# A nanobody against an EthD domain-containing protein

The binder covers a surface of an EthD domain-containing protein where helical segments lead through a loop into a strand. The helices and strand offer nonpolar side chains, and the loop carries a glutamate.

Target sequence: MASTTSPNTSQATVLYPNTDASTFDLEYYLKTHMPLVDEHWGPKGLKGWTITKYVTADGNEPKFSIAAVLTWESDAHALDALKSEAAKIVLGDIPKFSNVEPVVMLGSVIAAKGSMS

Starting nanobody (VHH) sequence: QVQLQESGGGLVQAGGSLRLSCTVSGRTGVVFYDGWFRQAAGKGREFVAAMNVFIGRTYHTDSVKGRFTISKDSAKNTMYLQMNSLKPEDTAVYYCAHASQMGGPGDPSDYGNWGQGTQVTVSS

Folding the sequences together gives this model.
Amino acid sequence: MASTTSPNTSQATVLYPNTDASTFDLEYYLKTHMPLVDEHWGPKGLKGWTITKYVTADGNEPKFSIAAVLTWESDAHALDALKSEAAKIVLGDIPKFSNVEPVVMLGSVIAAKGSMS
Amino acid sequence: QVQLQESGGGLVQAGGSLRLSCTVSGRTGVVFYDGWFRQAAGKGREFVAAMNVFIGRTYHTDSVKGRFTISKDSAKNTMYLQMNSLKPEDTAVYYCAHASQMGGPGDPSDYGNWGQGTQVTVSS
């Protein structure tokens, strides 16, 4: 399978903290928020995304409950998307599914390896 | 290339009020928080208040909760800090700043652009 991640693409990593008071509406996130992301950022060079739900390990709760990794064509595409009016719509939707703000980190992909068929 | 400029500082008696303004000029990068910090003489820079520019959620350090309010007029590229019930311990140089990272509204290391500061002096 070809990967959407390759060298020279850019990623935003979005981590939602897991605290005693935190809430996360996963159904809204997947059924409403992520389609909103595709609608507004797809035309701006968003190549794809993954959503990870972290598990409890050995009775210990993870520090983050949910992660999203979004991949853009380039650093410039990611920065332009985050500076656009669309960013207000996408990031402004966060209170609809999370009562905590995520940590957002941007980076360039410097290496990748895909699977072979 | 971005410049932030504070105004509205001055001398005020304890119990009084001031409103600080921060105007922005030049090209901005990605901004996640509008923030206010302060530095008293001989001390480090401390967090006062911040607003997430996308979500609109505000954050205040405990010593100013209920007294200080952060707000923004996006049409004028101006953010504000309304300071009520001022105390002598609020005396400091106040700085506005922009954060280029999300998740740490009170961490000055997440703020990449800073104003030059405005003096607030609260007399007893």

Every structure and outcome here is computed, and none is confirmed by experiment. Each variant is compared with its parent sequence, the best design so far. Numbering is sequential along each chain and follows no antibody scheme. Residues belong to the binder unless marked as the target's.

## The CDR1 and CDR2 contacts

Variant 1. F32 in CDR1 rests against target V104. Statement: F32I would impair recognition of the target. True?

Prediction: True, modelled recognition is severely impaired, and the parent sequence stays. No reliable pose emerges, so new contacts cannot be read. Isoleucine may fail to fill the space of the flat ring.

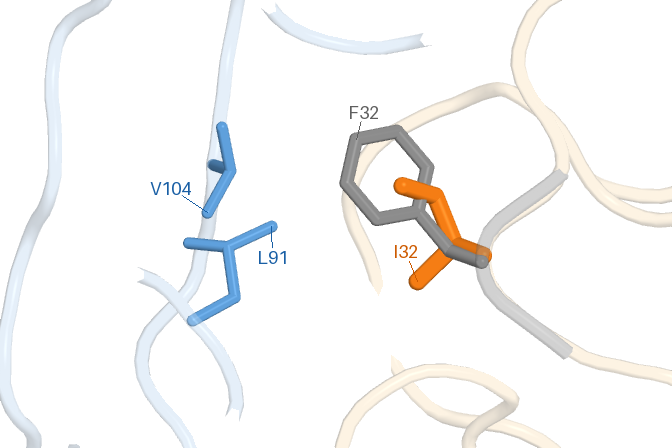
F32I laid onto the parent's pose near target L91 and V104, with the old side chain gray, the new one orange and target residues blue. Dashes in these pictures mark polar contacts in a single prediction; the text counts only contacts that most of the models share.

Variant 2. F32 contacts target V104. In CDR2, N52 hydrogen-bonds to target E101, and R57 grazes target N99 and E101. Say whether combining F32W, N52H and R57F raises binding.

Prediction: It doesn't; it sharply lowers predicted binding and leaves the placement uncertain. The new rings may crowd the interface, but no single mutation can be blamed.

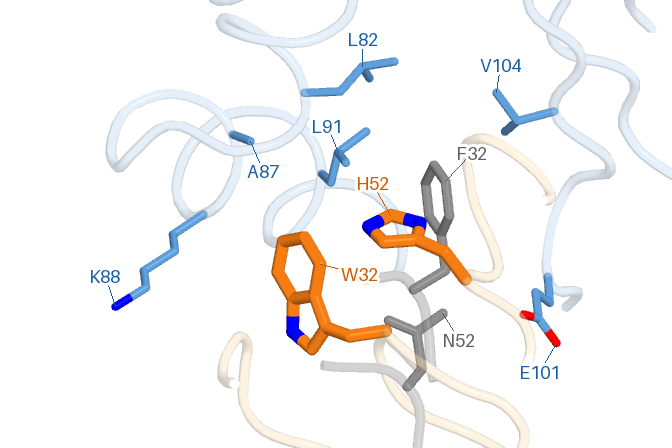
F32W and N52H with target L82, L91, E101 and V104.

Variant 3. V30Q replaces a valine lying against target L82 and K83, and R57L replaces the arginine skimming target N99 and E101. Can you tell whether the pair damages the interface?

Prediction: Yes, binding is expected to suffer greatly, and no dependable complex forms. Polar glutamine may suit the target leucine poorly, or the arginine's charge may be missed.

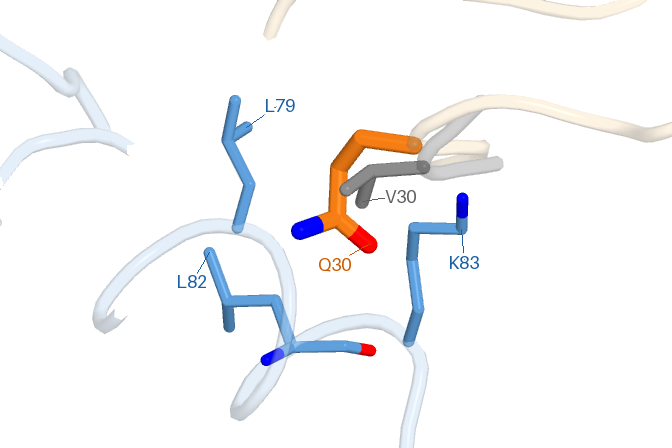
V30Q laid onto the parent's pose beside target L79, L82 and K83.

Variant 4. N52F changes a hydrogen-bond partner of target E101, and F54L changes the ring covering target A87, K88 and L91. Is this predicted to improve on the parent sequence?

Prediction: No, it is a large step backward, with no trustworthy pose. Phenylalanine cannot donate asparagine's hydrogen bond, and leucine offers less surface than a ring; either could matter.

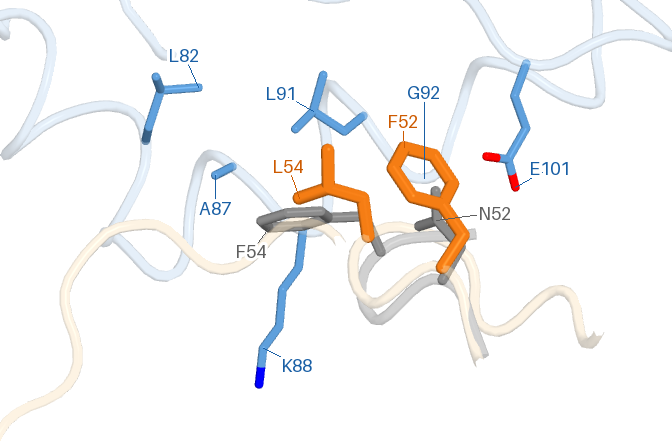
F54L and N52F on the parent's pose, with target A87, K88, L91 and E101.

## CDR3 and the target strand

Variant 5. G103 in CDR3 only brushes target P102 and V103. Which better describes G103I: a stronger binder than the parent sequence, or a weaker one?

Prediction: A stronger binder, as modelled, and G103I is carried forward. I103 settles against target M105. F32 gains contact with target L106 and Q101 hydrogen-bonds to that residue's backbone, while V30 loses target K83. The added side chain probably reaches nonpolar surface that glycine leaves uncovered.

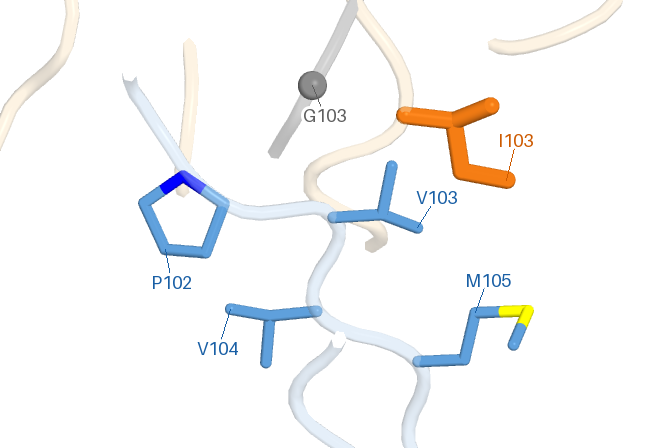
G103I beside target P102, V103, V104 and M105.

## The helical face

Variant 6. V30 now touches target L79 and L82, while F54 covers target A87, K88 and L91. Statement: V30F with F54Q would impair recognition. True?

Prediction: True, computed recognition falls steeply, and the pose is unresolved. Extra bulk at position 30 or loss of the ring at 54 could spoil the fit.

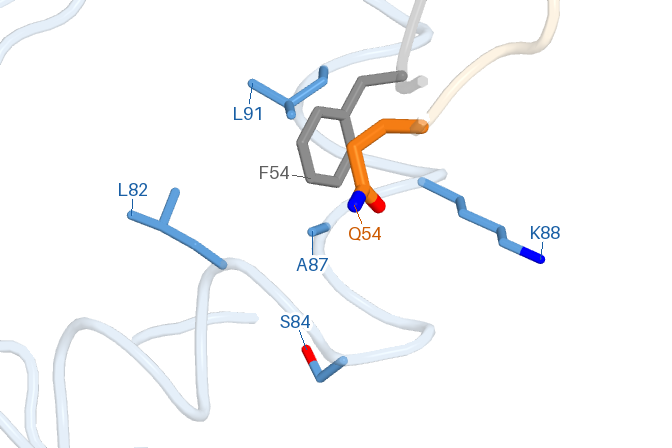
F54Q among target L82, A87, K88 and L91.

Variant 7. F54 lies on target A87, K88 and L91, and Y59 both presses against and hydrogen-bonds to target E101. Say whether F54Y with Y59H raises binding.

Prediction: It does in the model, and both mutations join the parent sequence. Y54 keeps the ring's contacts and adds a hydrogen bond to the backbone of target L82. H59 retains only the hydrogen bond to target E101. V30 regains target K83, while R57 meets target E101 and bonds to the backbone of target N99. The new hydroxyl plausibly anchors the ring, though neither mutation is tested alone.

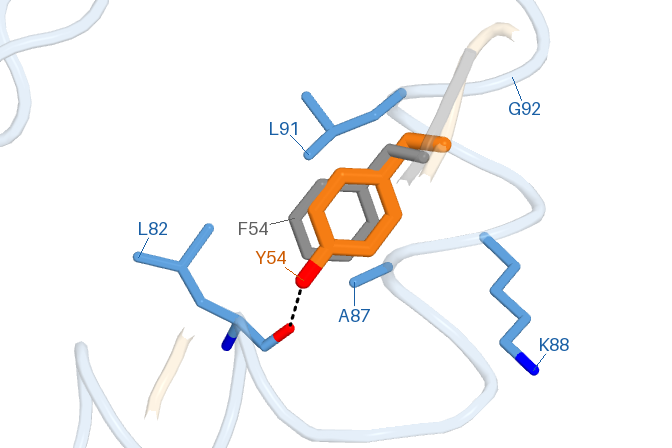
F54Y with target L82, A87, K88 and L91.

Variant 8. V30 contacts target L79, L82 and K83, F32 now contacts target L82 and V104, and Y54 bonds to the backbone of target L82. Do V30P, F32Y and Y54F together damage the interface?

Prediction: Yes, predicted binding suffers badly, with no credible placement. Y54F removes the bonding hydroxyl, but phenylalanine works here in earlier designs, so the CDR1 mutations may contribute.

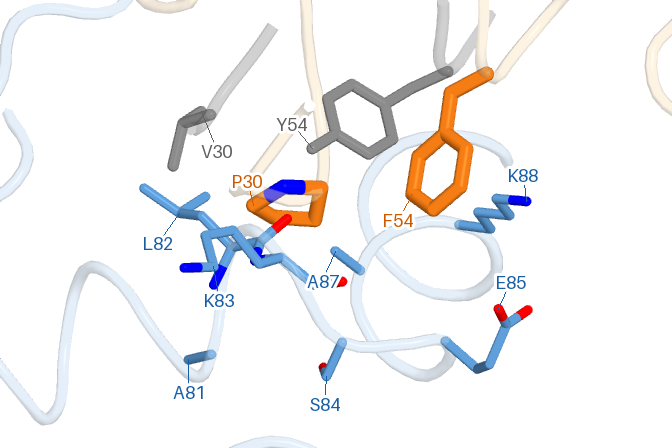
Y54F and V30P on the parent's pose near target L82, K83, A87 and K88.

## Around target E101

Variant 9. N52 and R57 lie against target E101, while Y54 and R57 bond to the target backbone at L82 and N99, respectively. Is the combination of N52R, Y54R and R57H predicted to improve on the parent sequence?

Prediction: No, it is a major step backward, and the complex is poorly defined. Long, charged arginines may fit neither a compact polar site nor one shaped for a ring.

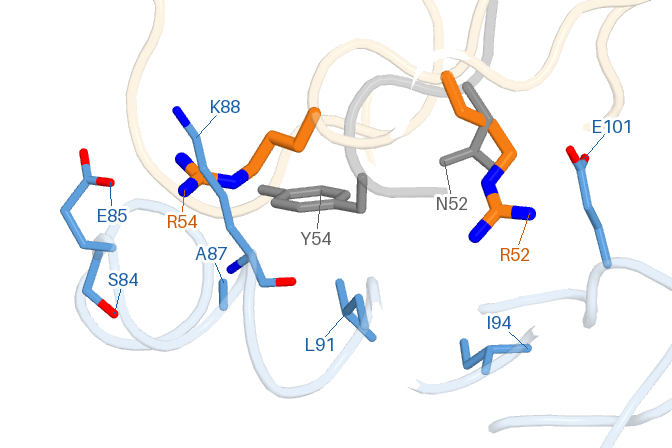
Y54R and N52R on the parent's pose, with target A87, K88, L91 and E101.

Variant 10. N52R alone replaces the asparagine beside target E101. Which better describes it: a stronger binder than the parent sequence, or a weaker one?

Prediction: A far weaker one by computation, without a reliable pose. Although arginine could pair with glutamate, space probably matters more here. The histidine and phenylalanine tried earlier in combinations are also larger than asparagine.

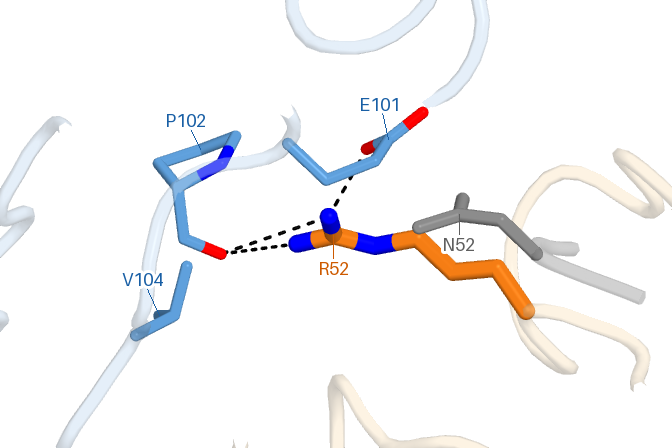
N52R near target E101, P102 and V104.

Variant 11. R57 engages target N99 and E101, H59 hydrogen-bonds to target E101, and Q101 now only grazes target V104 and M105. Statement: R57K, H59Y and Q101R together would impair recognition. True?

Prediction: True, predicted recognition is greatly impaired. Y59 contacts and hydrogen-bonds to target E101, but neither K57 nor R101 holds a steady contact. Lysine's failure to replace arginine's contacts suggests that charge alone is insufficient at 57, though its share of the loss is unknown.

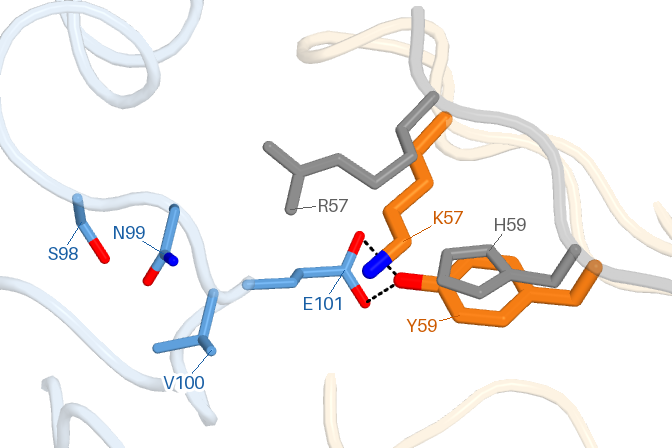
R57K and H59Y beside target S98, N99, V100 and E101.

Variant 12. Y54 sits on the target's helical face, I55 on target I94, P95 and E101, and R57 on target N99 and E101. Say whether combining Y54K, I55P and R57Y raises binding.

Prediction: It doesn't; expected binding drops heavily, and no clear pose remains. Proline may distort CDR2 just as its neighbours lose their hydrogen-bonding geometry.

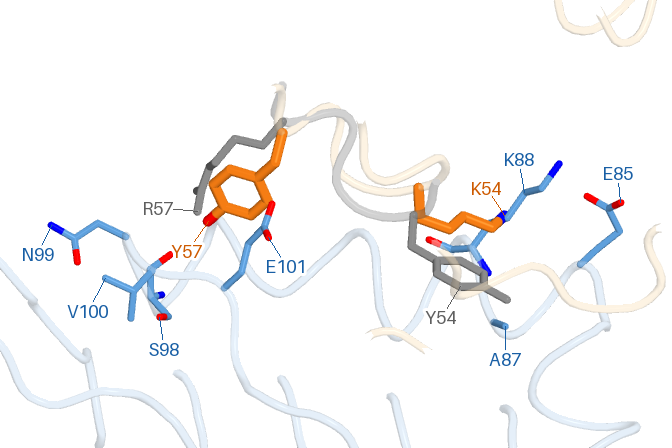
Y54K and R57Y on the parent's pose, with target A87, K88, N99 and E101.

## Across helices, loop and strand

Variant 13. T28 now lightly touches target K83, Y54 engages target L82, A87, K88 and L91, and I103 meets target M105. Can you tell whether T28I, Y54M and I103L damage the interface?

Prediction: Yes, modelled binding suffers severely, and the placement is unreliable. Losing tyrosine's ring and hydroxyl is one possible cause, inseparable here from the other changes.

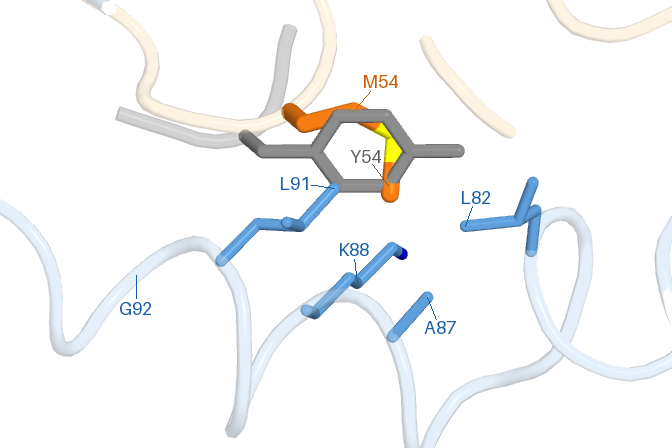
Y54M among target L82, A87, K88 and L91.

Variant 14. F32Y adds a hydroxyl to the ring touching target L82 and V104. Is it predicted to improve on the parent sequence?

Prediction: No, it is a long step backward, with no convincing pose. The hydroxyl may be buried among nonpolar groups without a partner. This mutation could also suffice to explain variant 8.

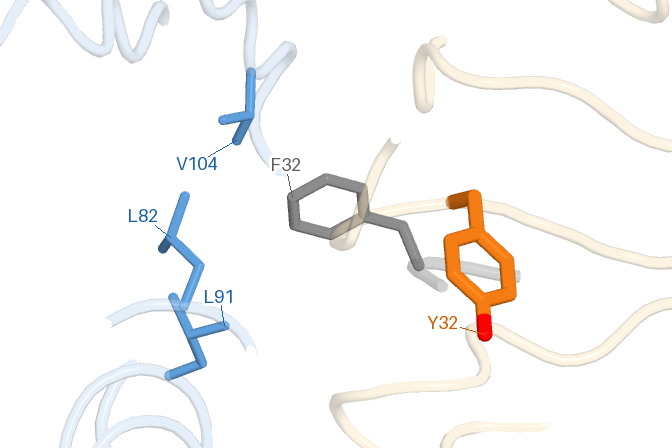
F32Y with target L82, L91 and V104.

Variant 15. Y54 covers target A87, K88 and L91 and bonds to the backbone of target L82. Is Y54V a stronger binder than the parent sequence, or a weaker one?

Prediction: A much weaker one in the model, which cannot place it securely. Valine lacks the hydroxyl and is probably too short to span this patch.

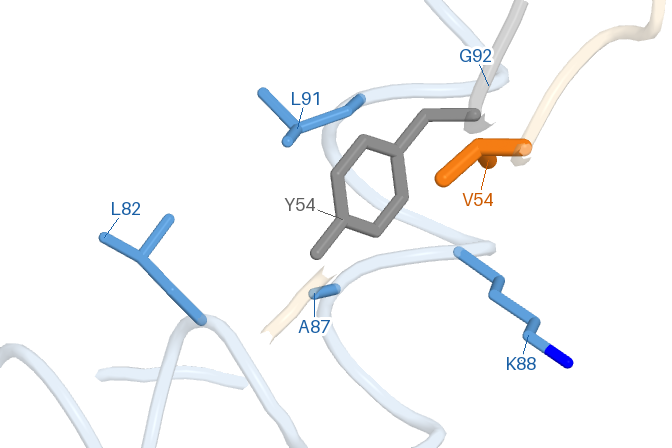
Y54V on the parent's pose near target L82, A87, K88 and L91.

Variant 16. I55 touches target I94, P95 and E101, H59 hydrogen-bonds to target E101, and I103 rests on target M105. Statement: I55Y, H59F and I103S together would impair recognition. True?

Prediction: Not true; predicted recognition improves, and all three are carried forward. Y55 keeps isoleucine's contacts, reaches target G92 and hydrogen-bonds to target E101. F59 lies against that glutamate, and R57 forms a salt bridge with it. S103 merely brushes target V103. Packing is lost between N52 and target E101 and between Y54 and target K88, as is R57's bond to target N99. Better pairing with the glutamate may outweigh these losses, but no mutation earns the credit alone.

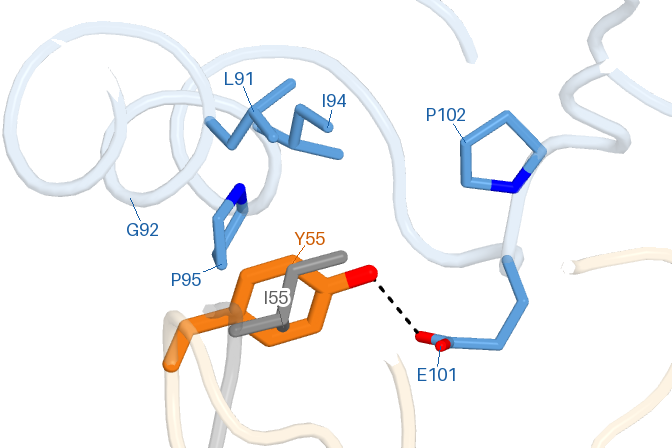
I55Y beside target G92, I94, P95 and E101.

Variant 17. G29 skims target K83, Y33 and Y55 hydrogen-bond to target E101, and Y55 also covers target G92, I94 and P95. Say whether combining G29F, Y33F and Y55L raises binding.

Prediction: It doesn't; computed binding is far lower, and the pose is doubtful. Removing the hydroxyls may leave the glutamate short of partners, and replacing glycine may strain CDR1.

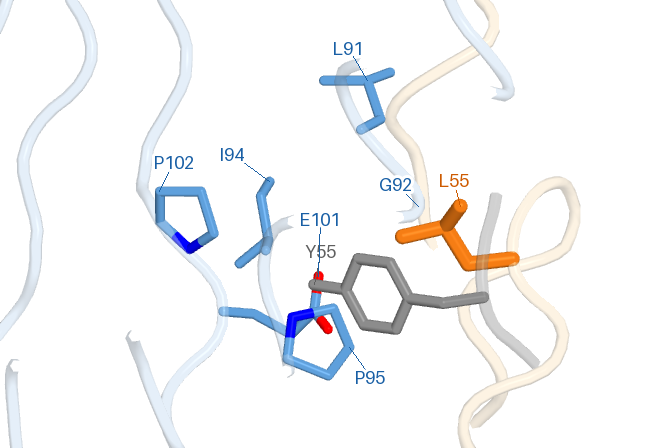
Y55L with target G92, I94, P95 and E101.

Variant 18. Y33 and Y55 bond to target E101, and Y54 to the backbone of target L82. Do Y33L, Y54F and Y55K together damage the interface?

Prediction: Yes, binding is expected to suffer greatly, and no settled complex emerges. Lysine's charge apparently cannot make up for the lost hydroxyls and aromatic surface.

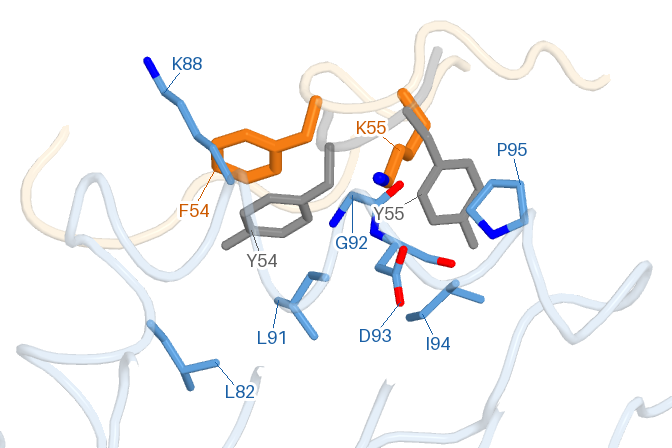
Y55K and Y54F on the parent's pose near target L82, L91, I94 and P95.

## The whole interface

The best design is variant 16, predicted to bind far better than the start. It carries F54Y, I55Y, Y59F and G103S relative to the starting nanobody.

Its sequence: QVQLQESGGGLVQAGGSLRLSCTVSGRTGVVFYDGWFRQAAGKGREFVAAMNVYYGRTFHTDSVKGRFTISKDSAKNTMYLQMNSLKPEDTAVYYCAHASQMSGPGDPSDYGNWGQGTQVTVSS

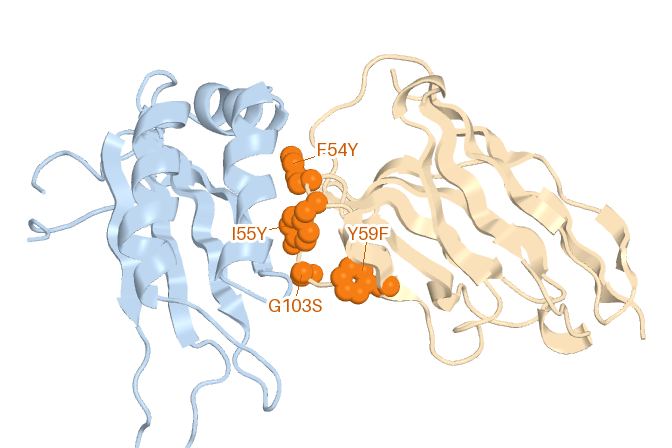
The final complex, with the target pale blue, the binder pale orange and side chains that differ from the start as orange spheres.

The predictions favor surrounding target E101 with complementary side chains: hydrogen-bond donors at Y33, N52 and Y55, a salt bridge from R57, and a ring at position 59, where a hydrogen bond appears optional. R57 also touches target N99 and bonds to the backbone of target S98.

On the helices, they favor tyrosines that combine packing with hydrogen bonding. Y54 covers target A87 and L91 while reaching the backbone of target L82, and Y55 covers target G92, I94 and P95. Small, nonpolar V30 fits against target L79, L82 and K83. M102, which is never varied, contacts target E101, P102 and V104 and pairs backbone to backbone with that valine. Position 103 appears more permissive, since both isoleucine and serine occur in improved variants.

Single mutations argue for keeping phenylalanine at 32, although it is not among the best design's main contacts. The predictions most clearly disfavor isoleucine or tyrosine there, arginine at 52 and valine at 54. With less certainty, because the mutations come in groups, they also disfavor other bulky residues at 52, other nonaromatic residues at 54, and replacing V30, Y33, Y55 or R57.